# Side-chain substitutions in a minibinder against a Fusobacterium macro domain

A phenylalanine on a helix of the target, a macro domain protein from Fusobacterium, is the landmark of this binding site. Beside it lie a strand with aliphatic side chains and several lysines and an arginine.

Target sequence: MIKYISNKNIFNSKCEFLINPVNCIGVMGKGLALQFKNLFPNNFLKYRQHCLEGNLSIGKLLITSENNRKIINFPTKEDWRNPSKLEYIILGLEKLETAINRFNIKSIAFPKIGAGLGGLEWNLVLEEIKKFHQRINQNVIIEIYI

Starting minibinder, 69 residues: MYRLKDPEAADLLDYKGLDVMVVQYKDKKGNIHVQVFLYKDGKKNVVRFIAKNAREKKRIVKAIMDKYA

Backbone model:
Amino acid sequence: MIKYISNKNIFNSKCEFLINPVNCIGVMGKGLALQFKNLFPNNFLKYRQHCLEGNLSIGKLLITSENNRKIINFPTKEDWRNPSKLEYIILGLEKLETAINRFNIKSIAFPKIGAGLGGLEWNLVLEEIKKFHQRINQNVIIEIYI
Amino acid sequence: MYRLKDPEAADLLDYKGLDVMVVQYKDKKGNIHVQVFLYKDGKKNVVRFIAKNAREKKRIVKAIMDKYA
Repeated sequence: MIKYISNKNIFNSKCEFLINPVNCIGVMGKGLALQFKNLFPNNFLKYRQHCLEGNLSIGKLLITSENNRKIINFPTKEDWRNPSKLEYIILGLEKLETAINRFNIKSIAFPKIGAGLGGLEWNLVLEEIKKFHQRINQNVIIEIYI
Repeated sequence: MYRLKDPEAADLLDYKGLDVMVVQYKDKKGNIHVQVFLYKDGKKNVVRFIAKNAREKKRIVKAIMDKYA
């Protein structure tokens, strides 16, 4: 089931996992990324270390636990200065499908990944999220914060 | 089915055709307990070890991935 949530704070979601859209350079400098850094500083340190070592790239995921939340660092850009590409979203969603199946994940909260600063048309990204949702267990709850 | 219980980190990646998940937890002494899940051609392998630090963990994980690739 996909739930669309408007005018609310993703950090108040009751989902098991929160998606943090990230670049592969190791910067959480603005907007939602800065909020993740401020609320989850240890997640940021782990994410930055992975980026500096070349261990986080498009199509990989890094999951951490902090403050009773689980965070999925989901690369949507290679570099924060460059636009996102729909292919990056597709590859990340494929890995997320694997994670859901293998870790029996029950609920995930998404921001508007790839849109805004990413430069992608949200309707295109949303269609990929809907296709992804069709491929996973239908009992998994997907919240999308718009 | 494996469920994550507050991992220090879980990495999901592809390595030379292997689908790899590396899950780690720290104990009170600072040792790192690691589970490496490796999937290839419908086969699942799980390797468990304890590392004293991140450098040792990284070296052993790479050796495991090389063995199963």

Every structure and every verdict on binding below came from computation, with no experimental measurement behind it.

At the start, the binder's first strand paired with the target's strand at Leu61 and Ile63, and several binder side chains gathered around the landmark, Phe103. Each mutant was built from, and compared with, the current lead, initially the starting design. All substitutions were in the binder.

## Glu8Gln + Asp14Gln

This double mutant gave a large loss of predicted affinity. Loop residue Glu8 had formed a salt bridge with the target's Lys46, and Asp14, in the first strand, another with Lys95. The mutant could not be placed reliably on the target. Removing negative charge opposite these lysines may have been the cause, but the two substitutions could not be judged separately.

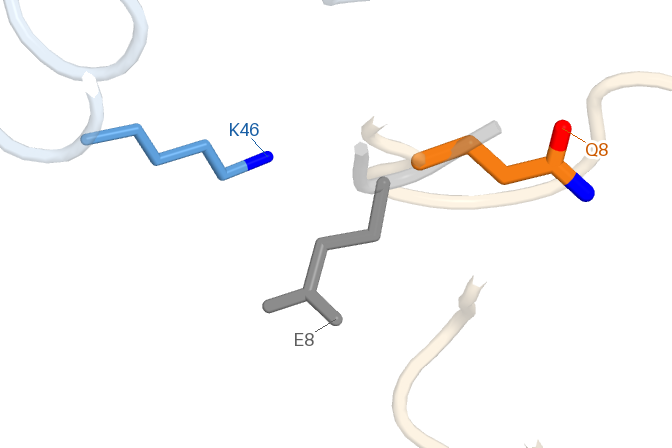
Glu8Gln near the target's Lys46, with the old side chain gray, the new one orange and target residues blue. These views use one predicted model apiece and draw its polar contacts as dashes; only those that persist from model to model count as bonds in the text.

## Leu12Phe

In the calculation, Leu12Phe appeared to compromise binding severely. Leu12, in the first strand, had nestled among the target's Leu61, Ile63, Lys95, Ala99 and Phe103. Phenylalanine kept most of these neighbors, but the binder shifted, and the residue's backbone hydrogen bond moved from Leu61 to Ile63. Despite new contacts elsewhere, the binder's Leu4 lost its hydrophobic partners. The ring probably fitted only by displacing the strand.

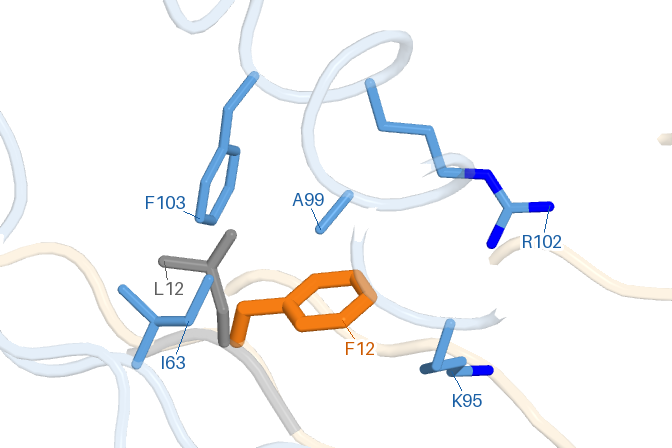
Leu12Phe, with the old binder laid onto the new pose, beside the target's Ile63, Lys95, Ala99 and Phe103.

## Leu12Trp

The binder bearing Leu12Trp was predicted to underperform the current lead by a wide margin. No trustworthy binding mode emerged, although the still larger indole may plausibly have overfilled the space that leucine occupied.

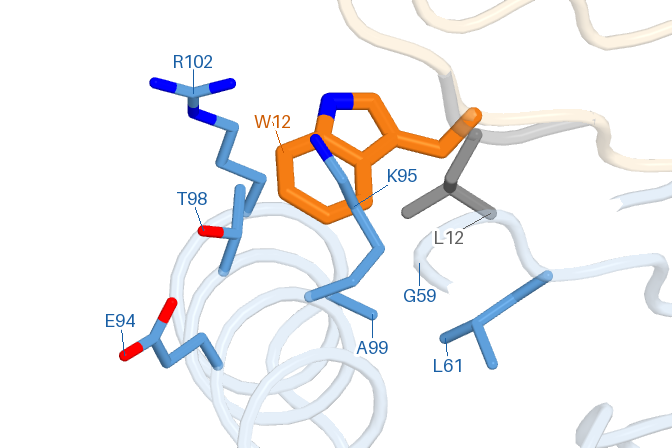
Leu12Trp, laid onto the earlier pose, among the target's Leu61, Lys95, Thr98, Ala99 and Arg102.

## Leu12Gln

Once Leu12Gln was made, the modelled interaction was badly undermined. Again the binder's placement was uncertain. Glutamine is near leucine in size, so its polar amide was the likelier problem in these largely nonpolar surroundings.

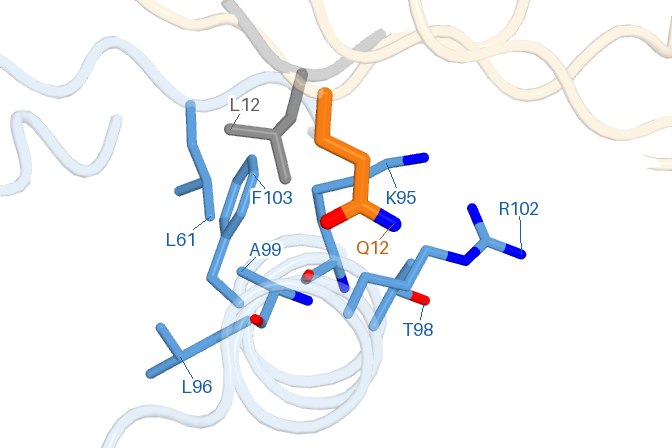
Leu12Gln, laid onto the earlier pose, near the target's Leu61, Lys95, Ala99 and Phe103.

## Ala9Ile

Ala9Ile brought a steep drop in predicted affinity. Ala9, early in the first strand, had rested against the target's Lys46, whereas isoleucine only grazed Lys46 and Ser65. The preceding binder loop lost its Asp6 salt bridge to Lys70 and its Pro7 backbone pairing with Ser65, suggesting that the branched side chain disturbed the loop's seating.

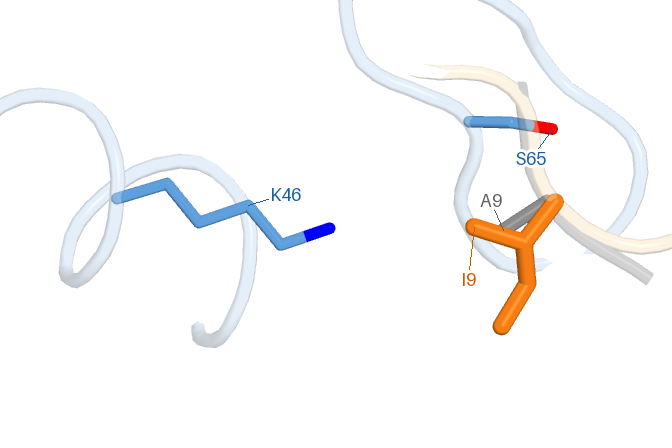
Ala9Ile, with the old binder laid onto the new pose, beside the target's Lys46 and Ser65.

## Leu13Asp

Leu13Asp appeared to weaken computed binding greatly. Leu13, in the first strand, had leaned on the target's Lys60, and the mutant found no dependable pose. An acid beside a lysine looks attractive, but aspartate cannot cover lysine's hydrocarbon stem as leucine does, and it favors strands poorly. Either could have mattered.

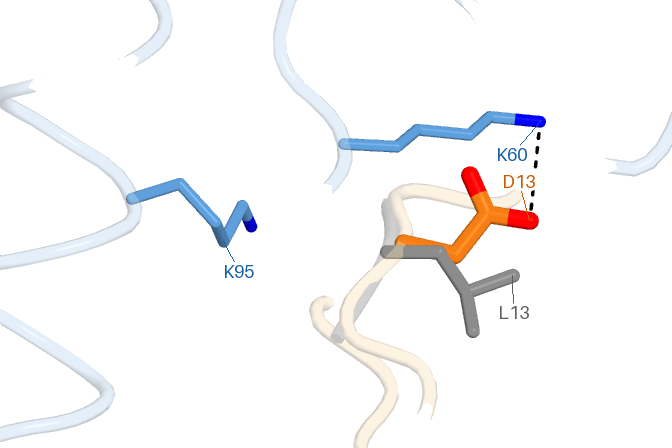
Leu13Asp beside the target's Lys60 and Lys95.

## Pro7Glu + Leu12Phe

The binder bearing Pro7Glu + Leu12Phe outperformed the current lead in the prediction, and replaced it. Pro7 had hydrogen-bonded through its backbone to the target's Ser65, while Glu7 merely brushed Lys46. The loop rearranged: the binder's Asp6 now bonded to Ser65 and Lys46, and Leu4 reached Thr64, though the Asp6 and Glu8 salt bridges disappeared. Phe12 kept the backbone bond to Leu61 this time and also touched Arg102.

Because Leu12Phe alone had fared badly, the rescue pointed to Pro7Glu, perhaps because removing proline freed the loop.

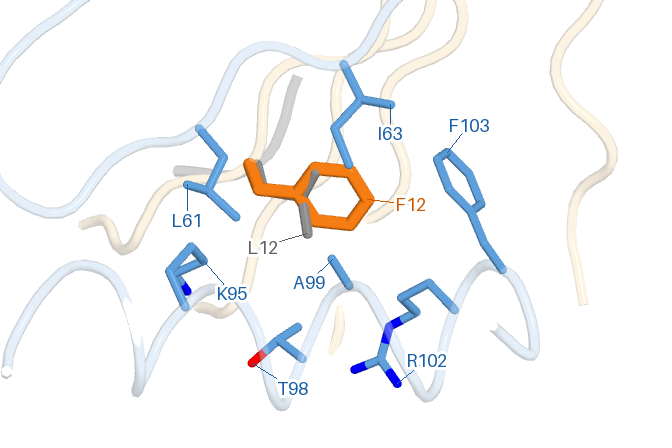
Leu12Phe in the double mutant, among the target's Leu61, Ile63, Lys95, Arg102 and Phe103.

## Tyr2Met

With Tyr2Met, the modelled interaction was weakened. Tyr2, in the N-terminal loop, had lain against the target's Phe103 and made a backbone hydrogen bond with Arg102. Methionine retained the Phe103 contact without that bond, so the rigid ring may have helped position the backbone.

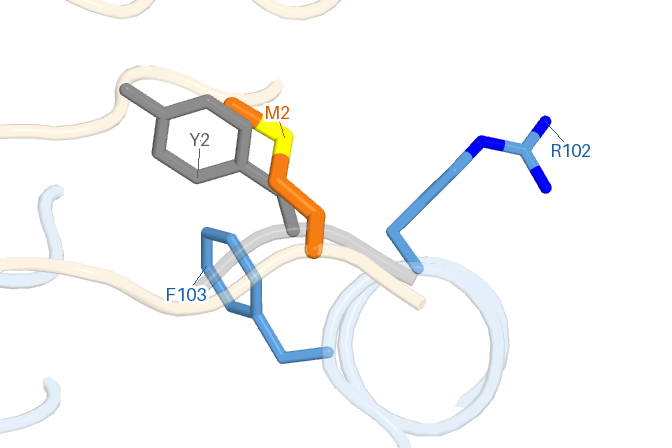
Tyr2Met beside the target's Arg102 and Phe103.

## Ala10Ile + Asp11Glu

This pair in the first strand caused a large loss of predicted affinity. Ile10 preserved alanine's backbone bond to the target's Ile63 and its contact with Phe103. Glu11 kept aspartate's hydrogen bond to His50 and also lay against that ring. The contacts did not explain the loss, and neither substitution could be singled out.

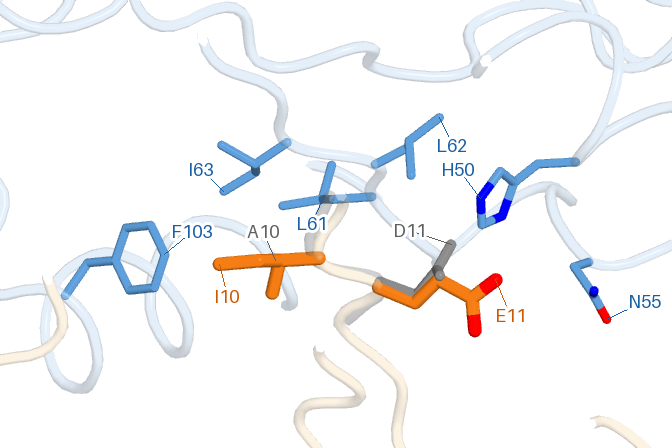
Ala10Ile + Asp11Glu near the target's His50, Leu62, Ile63 and Phe103.

## Lys58Leu

Lys58Leu appeared to boost computed binding and was carried forward. Lys58, in the binder's helix, had hydrogen-bonded to the backbone of the target's Glu53. Leucine instead settled against Asn55, while the binder's neighboring Lys57 gained a salt bridge with Glu53. Nonpolar packing combined with that charge pair probably suited this edge of the site.

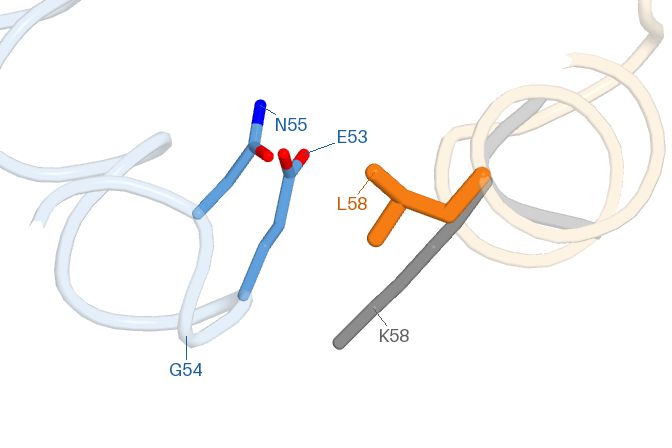
Lys58Leu beside the target's Glu53, Gly54 and Asn55.

## Phe12Leu

The binder bearing Phe12Leu far outperformed the current lead in predicted binding and took its place. The restored leucine kept the backbone bond to the target's Leu61 and traded contact with Arg102 for Thr98, while the binder's Met21 regained Arg102. Leucine had now beaten phenylalanine with either proline or glutamate at position 7, so the ring had apparently been a burden even in the double mutant.

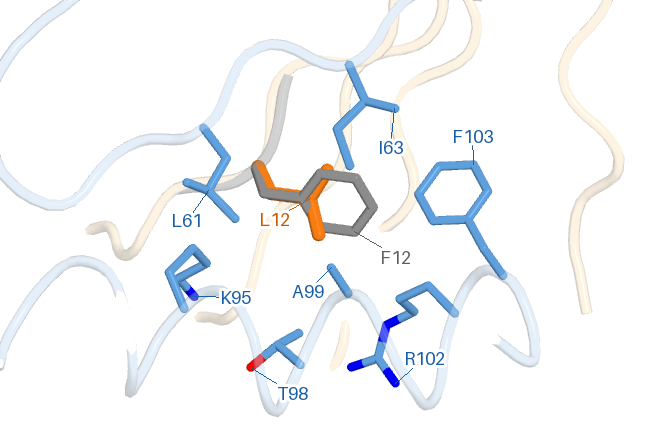
Phe12Leu among the target's Leu61, Ile63, Thr98, Ala99 and Phe103.

## Asp11Leu

Once Asp11Leu was made, the modelled interaction was strengthened, and this mutant became the current lead. Strand residue 11 gave up its hydrogen bond to the target's His50 to lie against Lys60 and Leu62, while the binder's Leu12 lost touch with Phe103. Covering nonpolar surface was probably worth more than the polar bond, which Glu11 had retained in an unsuccessful mutant.

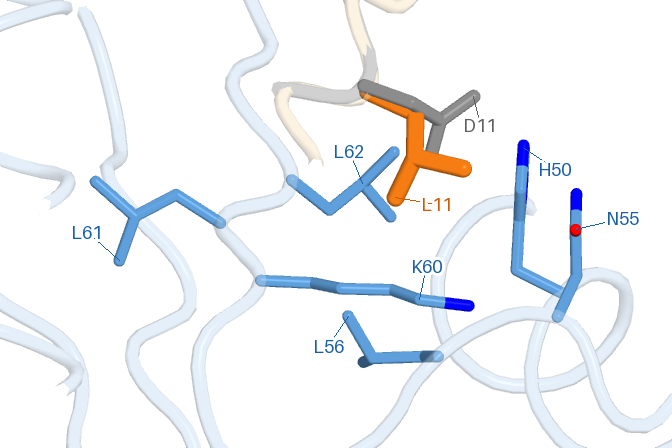
Asp11Leu near the target's His50, Lys60 and Leu62.

## Glu7Asp

Glu7Asp left predicted affinity about level and was not adopted. Both acids only skimmed the target's Lys46, consistent with this loop side chain contributing little directly.

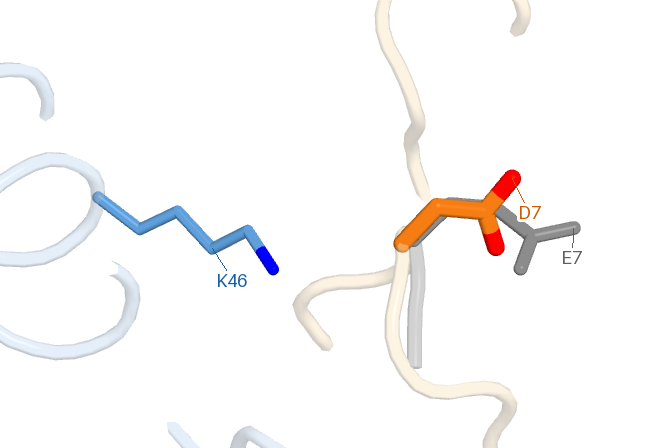
Glu7Asp near the target's Lys46.

## Tyr39Trp

Tyr39Trp appeared neutral in the calculation, so tyrosine stayed. Either ring, projecting from the third strand, lay against the target's Arg102. With tryptophan, the binder's Met21 lost its own Arg102 contact, which may have offset any benefit of a broader ring.

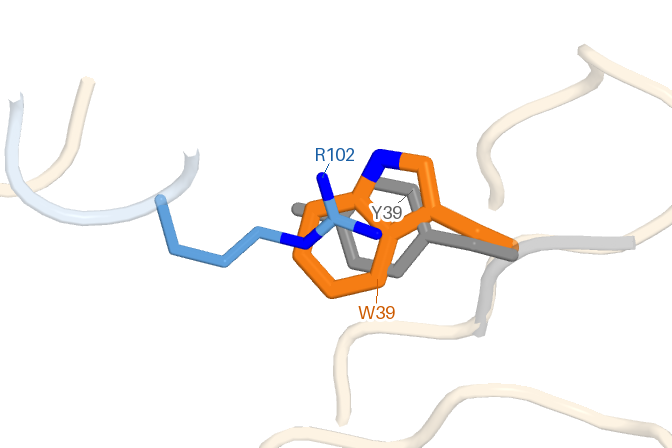
Tyr39Trp against the target's Arg102.

## Ala10Tyr

The binder bearing Ala10Tyr was predicted to fall far short of the current lead. Tyrosine kept the backbone bond to the target's Ile63 and added packing with Ile63 and Phe103. However, the binder's Leu4 changed partners, Tyr2 lost its bond to Arg102, and Leu11 left Lys60. Bulk here probably displaced neighboring residues, a reading also compatible with the earlier Ile10 mutant.

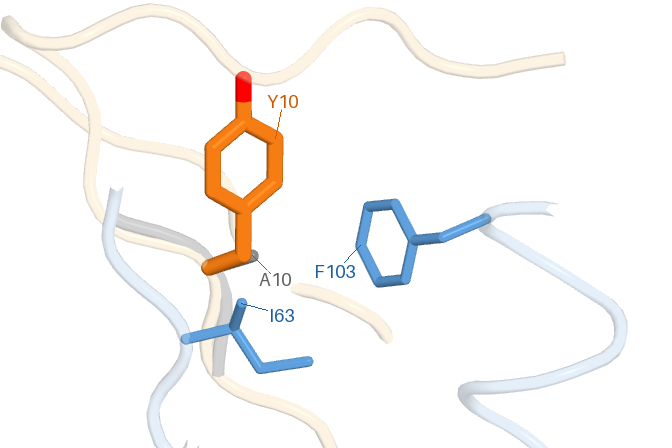
Ala10Tyr beside the target's Ile63 and Phe103.

## Val22Ile

With Val22Ile, the modelled interaction was essentially preserved, and the current lead stood. Neither side chain at this second-strand position touched the target consistently. The binder's Leu11 exchanged Lys60 for Asn55 with no evident consequence.

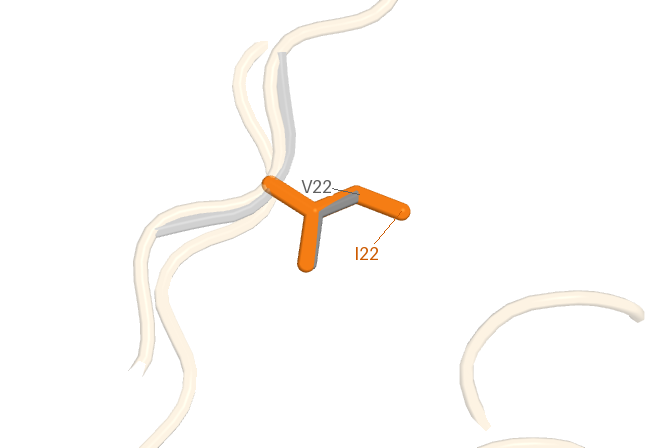
Val22Ile, with no target residue close enough to be drawn.

## The resulting design

The best design carried Pro7Glu + Asp11Leu + Lys58Leu, with its original Leu12 restored. It was predicted to bind far better than the starting design, and its interface was modelled with confidence.

Final sequence: MYRLKDEEAALLLDYKGLDVMVVQYKDKKGNIHVQVFLYKDGKKNVVRFIAKNAREKLRIVKAIMDKYA

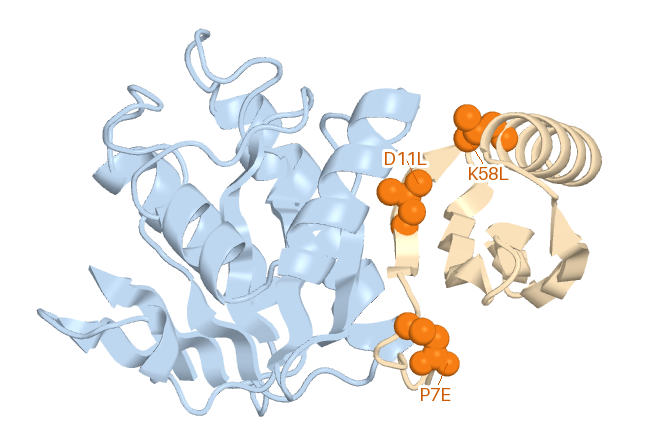
The whole final complex, with the target pale blue, the binder pale orange and side chains that differ from the start as orange spheres.

## What this target wants from a binder

The predictions favored a binder strand paired to the target's Leu61 and Ile63 through the backbones of binder residues 12 and 10. They preferred leucine at 12 for the hollow lined by Ile63, Lys95, Thr98 and Ala99, leucines at 11 and 13 against Leu62 and Lys60, and small alanines at 9 and 10. In the preceding loop, either acid served at 7, with glutamate preferred to proline, while Asp6 held the target's Ser65 and Lys46.

Around the target's Arg102 and Phe103, the predictions favored tyrosine over methionine at binder position 2 and accepted either tyrosine or tryptophan at 39. The binder's Met21 added packing there, and its Asp19 paired with Lys95 and Arg102, though neither was varied. Near the target's Glu53, leucine at 58 was favored beside the binder's Lys57.

The predictions argued against aromatic or polar residues at 12, bulk at 9 or 10, aspartate at 13, and neutralizing Glu8 and Asp14 together in the starting design.